# Designing a minibinder for a DUF7053 protein

The target was a DUF7053 domain-containing protein from Ophiocordyceps: MHNKSSSSKFSTAVPCGIEPSKVVKLLQDHDAFMECQPHTFKYGFIEKPIGPKPTIPEGYRVKPIAAAKQYSVTDKVPGIPTWIWHGDMTSTYEFVDIENGLFARIRGPLNVVLEVVWEVRETENGEVKLVSDLVIKCSRILRGVAKSVCEDGRKRIHANVFAKLQ

The starting minibinder was: HFSEEQMELIEEMIADHMPRLLKKKKRKGKHISLMRLLHISINRVMKKVAKALGLPGGGDDDDDDDLEDADN

Predicted structure:
Amino acid sequence: MHNKSSSSKFSTAVPCGIEPSKVVKLLQDHDAFMECQPHTFKYGFIEKPIGPKPTIPEGYRVKPIAAAKQYSVTDKVPGIPTWIWHGDMTSTYEFVDIENGLFARIRGPLNVVLEVVWEVRETENGEVKLVSDLVIKCSRILRGVAKSVCEDGRKRIHANVFAKLQ
Amino acid sequence: HFSEEQMELIEEMIADHMPRLLKKKKRKGKHISLMRLLHISINRVMKKVAKALGLPGGGDDDDDDDLEDADN
Repeated sequence: MHNKSSSSKFSTAVPCGIEPSKVVKLLQDHDAFMECQPHTFKYGFIEKPIGPKPTIPEGYRVKPIAAAKQYSVTDKVPGIPTWIWHGDMTSTYEFVDIENGLFARIRGPLNVVLEVVWEVRETENGEVKLVSDLVIKCSRILRGVAKSVCEDGRKRIHANVFAKLQ
Repeated sequence: HFSEEQMELIEEMIADHMPRLLKKKKRKGKHISLMRLLHISINRVMKKVAKALGLPGGGDDDDDDDLEDADN
């Protein structure tokens, strides 16, 4: 399998008047974080996790503080008969609370996988930033459009997180 | 049900459809997640494929506005 992952890092300053600890708490509030996504969608908790547990990339050096929780996401899209498309058209969101943020793995059709580390970080100058470190795992032909969509969507999520706290 | 070669062609059709739909959403000032873009694009391509093969459930109705999420 010769798929290469694509990585992208993005950060925004936490606005004055927003406590950094409240940003962390919102990231770890899975319902609130789902509301920050670019689209509203319906989702349900999965009691029996599907597939292998998520592995946080070693280079991040982040500490998980809770077990992974998995959610099934439902989109309003007319169904395709299963004899045409054998795979499920659903996607799953897996969240692992980490020290100072959240790790997310999102799995969807065509073996597309997104892995994102969401963290509140303080720079040496005392500036506080919300950081998202995205890894996209998908086939070569999907990579360009996937990167473009995810980079745009991530900027919206950053904005939505701050808006929800203001 | 589809061969590996057929699935590669289908994936290519999906990949070609995704930028068109994304550009349309951007012109309307709307945002779309990757997973929703995938779901809609798969739906459209597979309906066209089913119609071309004369299979049930096929169609080429590409009214993308009806598949928009809850914008209200």

All structures and binding effects here were computed rather than measured, and may be mistaken.

## The first two helices and their connecting loop

The first trial was Ile32→Ser/Met35→His. The binder's loop residue Ile32 grazed target Val149, while Met35, on helix 2, rested against target Ile106, Gly108 and Leu114. The prediction was a large loss in affinity, and no reliable binding mode emerged. Polar histidine probably suited that hydrophobic patch poorly, though either substitution could have been responsible. Like every variant without a predicted gain, this one was discarded.

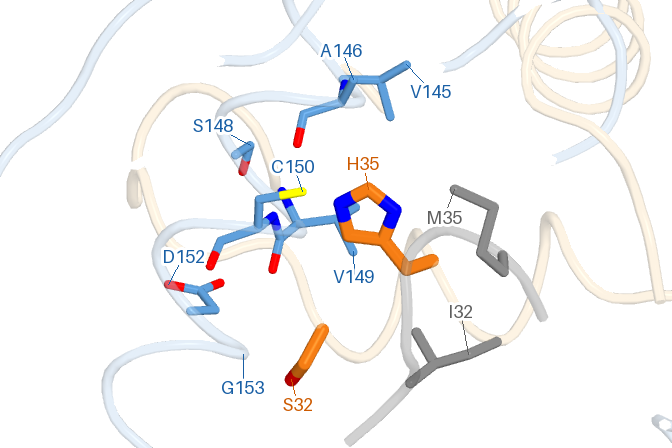
Ile32→Ser/Met35→His on the earlier pose, with old side chains gray, new ones orange, and target residues, including Val149 and Asp152, blue. These views use one predicted model apiece and draw its polar contacts as dashes; the discussion ignores those that don't recur across predictions.

Leu22→Phe enlarged a helix 1 residue that touched target Val149. Placed in the starting design, it shifted predicted binding sharply for the worse. The complex could not be modelled with confidence, leaving the cause unclear.

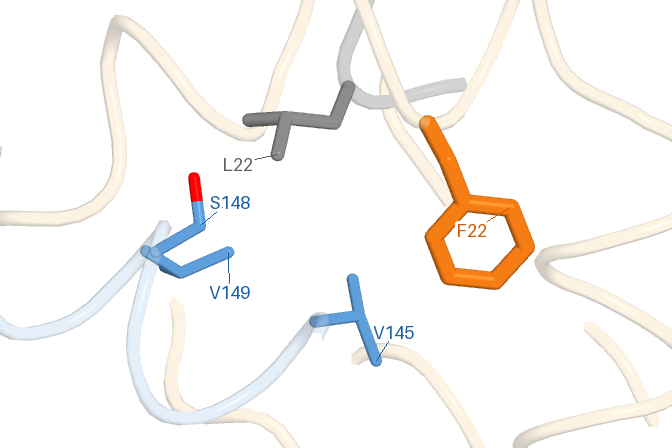
Leu22→Phe on the earlier pose, beside target Val145, Ser148 and Val149.

Ile42→Leu altered a helix 2 residue lying against target Trp85, Met89 and Pro109. For this variant, predicted affinity held about steady. Leucine kept only Trp85, but binder Glu11 reached target Leu142 and binder Leu38 reached target Pro109, perhaps compensating. Ile42 stayed.

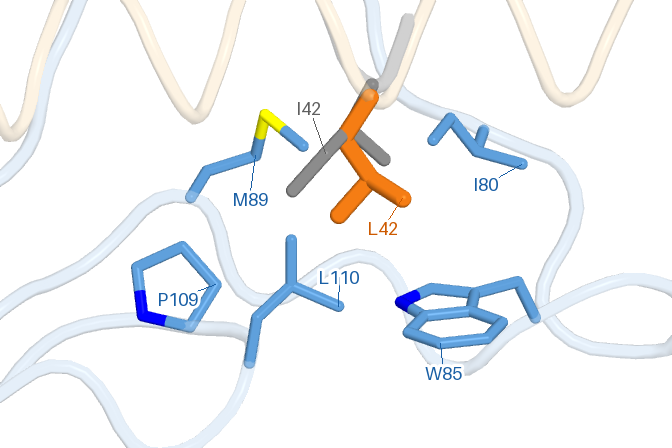
Ile42→Leu near target Trp85, Met89 and Pro109.

His39→Met replaced a helix 2 histidine that hydrogen-bonded to target Asp75 and the backbone of target Met89, and leaned on target Pro109. Modelled binding was far weaker than that of the starting design, with no dependable pose. Methionine cannot reproduce histidine's hydrogen bonding, a likely cause.

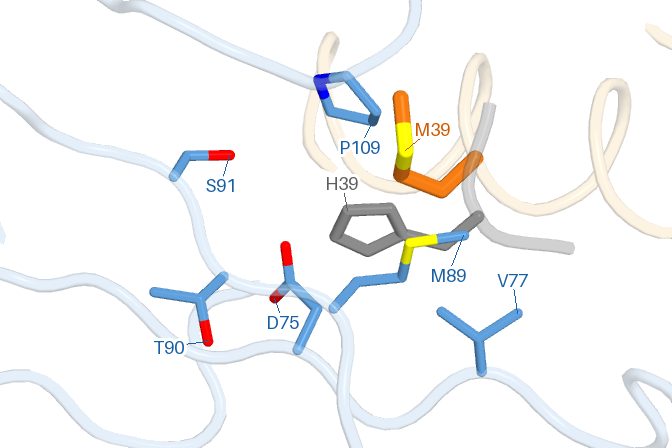
His39→Met near target Asp75, Met89 and Pro109.

## Helix 3

Asp64→Leu changed a helix 3 residue with no lasting target contact. The variant's predicted grip was tighter than before, making it the best design so far. Leu64 made no lasting contact either, and binder Arg36 lost its salt bridge to target Asp75, so the contacts did not explain the gain. Leucine may have steadied this very acidic helix.

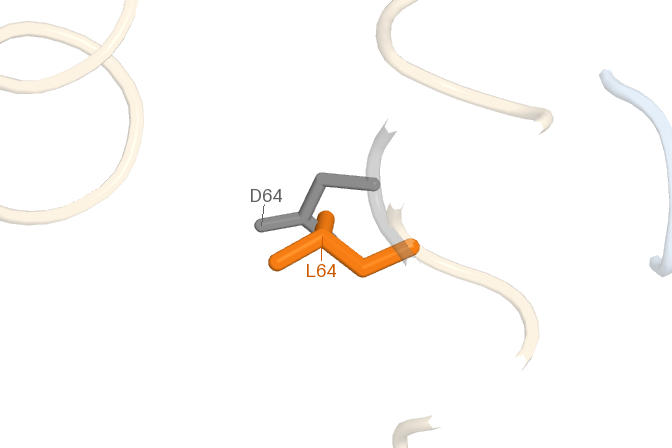
Asp64→Leu, with no target residue close enough to draw.

## Helix 2 and its neighbours

Next came Ser33→Met/Met46→Leu. The binder's loop residue Ser33 lightly touched target Pro38, His39 and Val149, and Met46, on helix 2, met target Ile84. The computed result was a large loss in affinity. No convincing pose was found, and the two effects could not be separated.

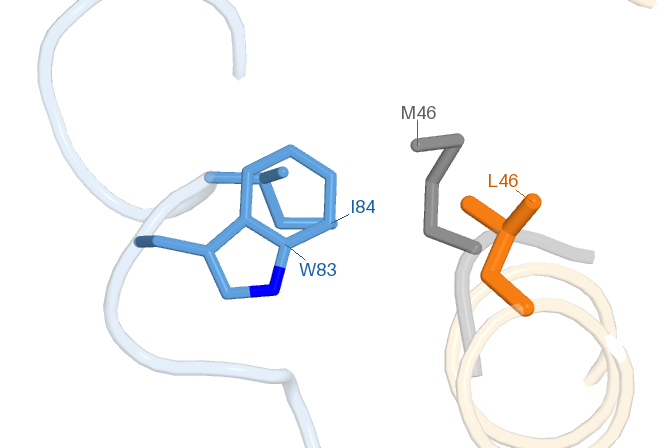
Met46→Leu on the earlier pose, beside target Trp83 and Ile84.

Leu22→Lys/Leu38→Gln replaced binder leucines that contacted target Val149 and Val112, respectively. In the best design so far, the pair shifted predicted binding very unfavorably, and the binder's placement became uncertain. Charged or polar groups facing valines probably gave up water without gaining partners, though neither substitution was tested alone.

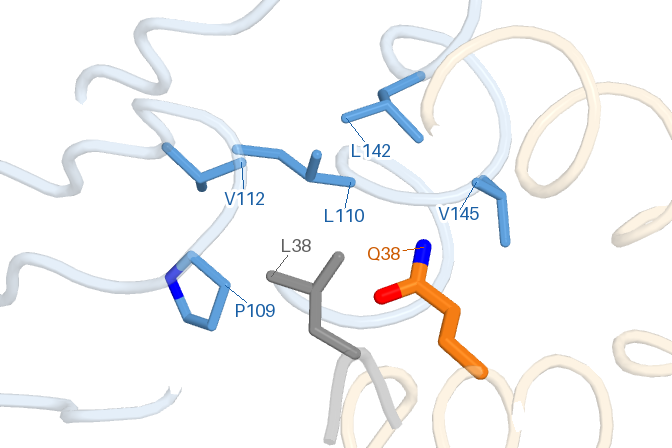
Leu38→Gln on the earlier pose, near target Pro109, Leu110 and Val112.

Ser33→Ala removed only a hydroxyl from the binder loop beside target Pro38, His39 and Val149. Predicted affinity declined steeply, and no reliable complex emerged. Alanine adds no bulk, so the serine's hydrogen bonding may have mattered, either to the target or in capping helix 2.

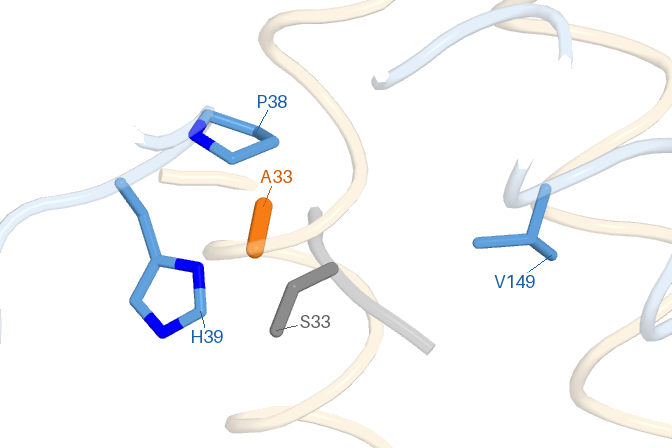
Ser33→Ala on the earlier pose, beside target Pro38, His39 and Val149.

Leu22→Phe was then tried with Leu64 present, again replacing the binder leucine against target Val149. Computed binding was far weaker than that of the best design so far. There was no trustworthy pose to show why.

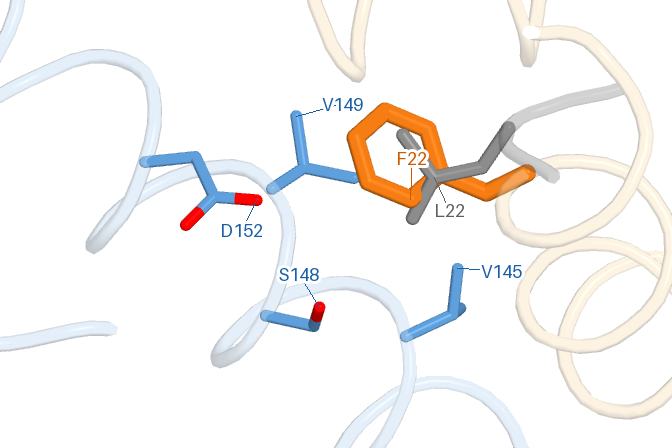
Leu22→Phe on the earlier pose, near target Ser148, Val149 and Asp152.

Leu38→His changed the helix 2 contact with target Val112. The modelled grip was much looser than before. Histidine touched target Pro109 and Leu110 and hydrogen-bonded to the Pro109 backbone, but it left Val112, and binder Ile14 lost target Leu110. The hydrogen bond apparently could not repay the lost hydrophobic packing, consistent with the earlier glutamine variant.

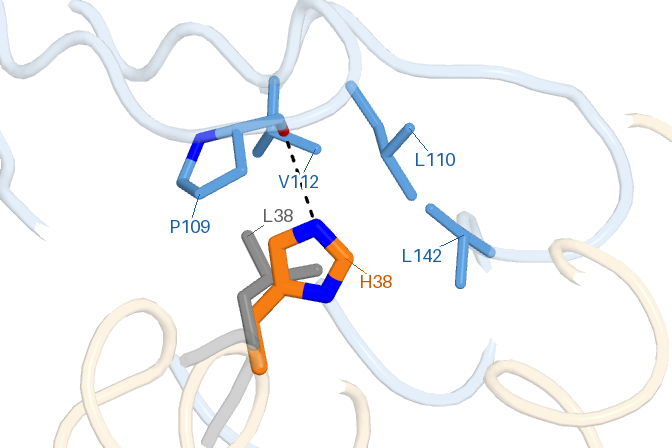
Leu38→His among target Pro109, Leu110, Val112 and Leu142.

## Helix 1 and the adjoining face of helix 2

In Ala15→Pro/Met46→Lys, the old helix 1 alanine touched target Ile141 and the helix 2 methionine touched target Ile84. The prediction was a loss in affinity. Pro15 contacted target Ile141 and Leu142, while Lys46 traded Ile84 for target Trp85 and a salt bridge with target Asp88. Proline's strain on the helix or the loss of a hydrophobic side chain may have outweighed these additions.

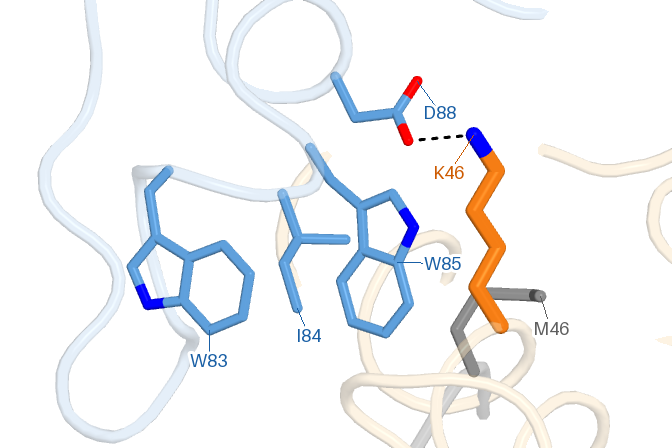
Met46→Lys near target Ile84, Trp85 and Asp88.

Glu11→Met/Leu22→Phe changed two helix 1 residues, which lay against target Leu110 and Val149, respectively. Together they shifted predicted binding favorably, and both were carried forward. Met11 touched target Leu110 and Leu142, Phe22 spread across target Ser148, Val149 and Asp152, and binder Leu34 and Leu37 also reached Val149. Since Phe22 had fared badly in the same background without Met11, the methionine may have seated the helix so that the ring could fit. Met11 was never tested alone, so whether the ring itself helped remained unknown.

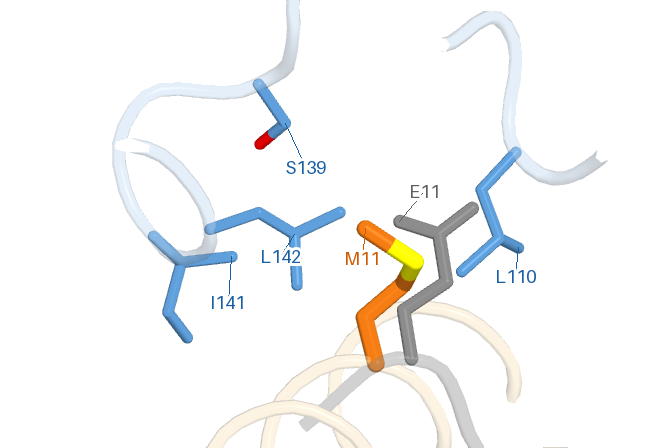
Glu11→Met near target Leu110, Ser139, Ile141 and Leu142.

## The target loop from Lys76 to Trp85

Asn43→Met replaced a helix 2 residue that touched target Val77 and Ile80 and hydrogen-bonded to the backbone of target Pro78. Predicted affinity declined greatly, with no well-defined pose. Despite its hydrophobic neighbours, this position probably needed the compact amide and its hydrogen bond.

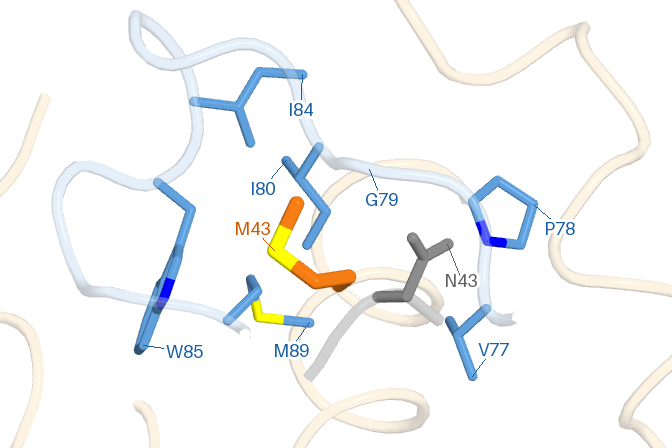
Asn43→Met on the earlier pose, near target Val77, Pro78 and Ile80.

Ala50→Met/Leu67→Ala followed. Ala50, on helix 2, just brushed target Ile84, while Leu67, on helix 3, lay along target Lys76, Val77 and Pro78. Modelled binding was roughly on par with that of the best design so far, and neither substitution was kept. Met50 settled against target Trp83 and Ile84, Ala67 only grazed the loop, and binder Leu55 lost Trp83. Either the effects cancelled or both were small.

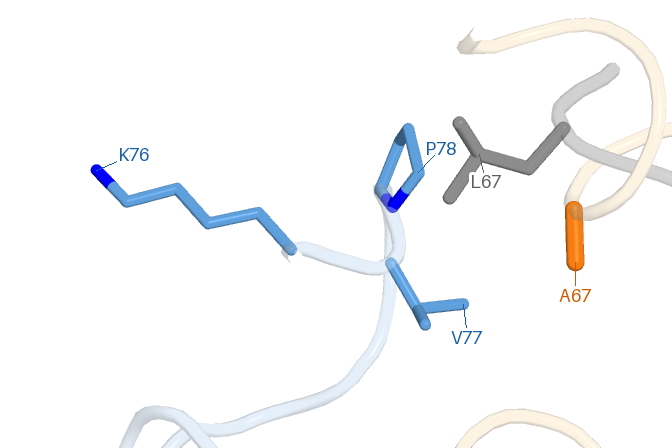
Leu67→Ala beside target Lys76, Val77 and Pro78.

Ala50→Met alone enlarged the binder alanine near target Ile84. The predicted grip was hardly tighter or looser than before. Met50 again reached target Trp83 and Ile84, but binder Met46 lost Ile84 and binder Pro56 lost Trp83, suggesting that the new packing merely replaced the old.

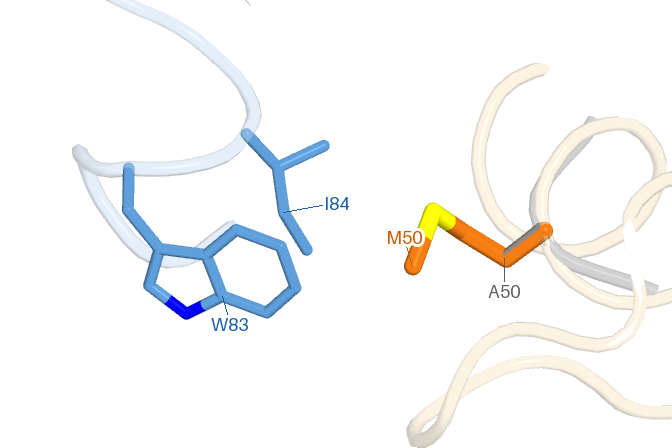
Ala50→Met beside target Trp83 and Ile84.

Asn43→Met/Leu67→Ala changed two binder residues that both contacted target Val77 and Pro78. The computed outcome was a large loss in affinity, without a credible pose. Met43 had done likewise alone and was the probable cause.

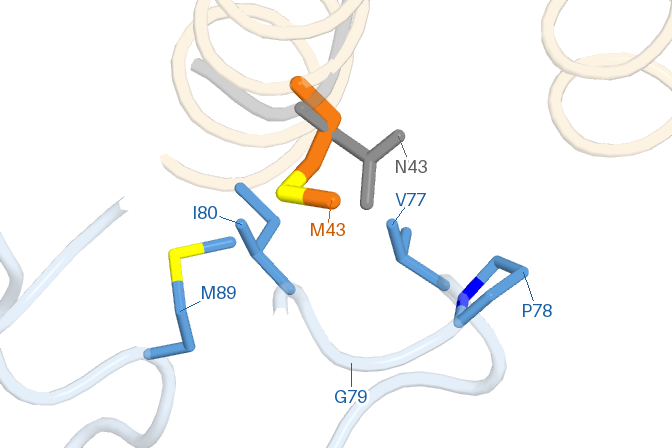
Asn43→Met on the earlier pose, near target Val77, Pro78, Ile80 and Met89.

Leu67→Ala alone shortened the binder side chain along target Lys76, Val77 and Pro78. In the best design so far, it left predicted binding about where it was, and Leu67 stayed. Ala67 made no persistent target contact, so the leucine's packing seemed dispensable.

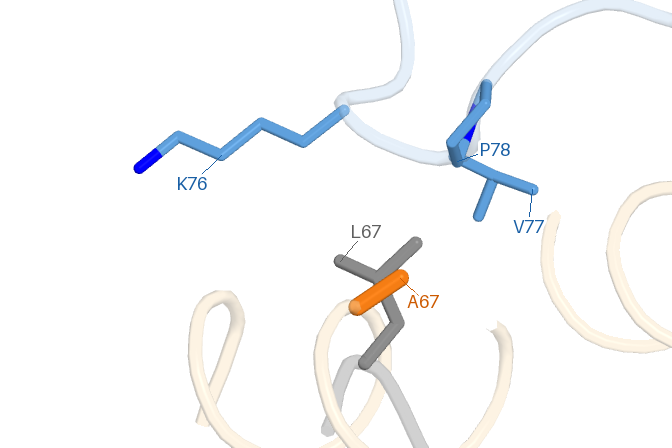
Leu67→Ala beside target Lys76, Val77 and Pro78.

## The whole interface

The best design overall, predicted to bind better than the start, carried Glu11→Met/Leu22→Phe/Asp64→Leu: HFSEEQMELIMEMIADHMPRLFKKKKRKGKHISLMRLLHISINRVMKKVAKALGLPGGGDDDDLDDLEDADN

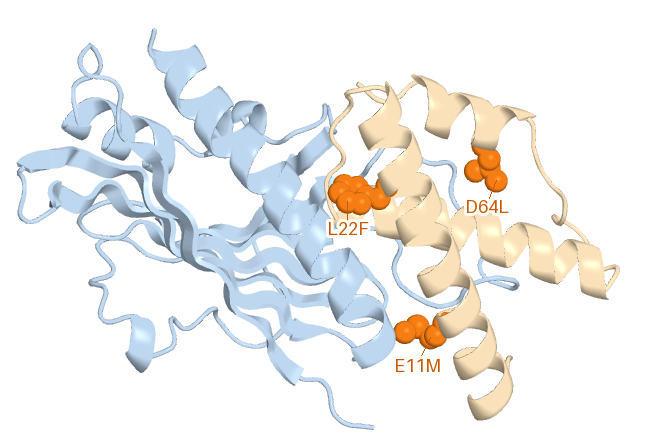
The final complex, with the target pale blue, the binder pale orange and the substituted side chains as orange spheres.

The predictions favored a hydrophobic face on binder helix 2: Leu34 and Met35 by target Leu114, Leu38 against target Val112, isoleucine or leucine at 42 against target Trp85, and Met46 by target Ile84. Every variant with a polar or charged replacement at binder position 35, 38 or 46 lost predicted affinity, although only 38 was tested alone.

They also favored specific polar partners. In the final model, binder His39 hydrogen-bonded to target Asp75 and the Met89 backbone, binder Asn43 to the target's Pro78 backbone, and binder Ser33 to target His39. The nonpolar replacements tried at these three positions were all strongly disfavored.

On binder helix 1, the predictions favored Met11 with Phe22 against the target's Leu142 and Val149, and argued against Phe22 without that partner. Proline at 15 was suspect, though never isolated. At the binder's periphery, they preferred leucine to aspartate at 64, and showed little benefit from a large side chain at 50 or 67.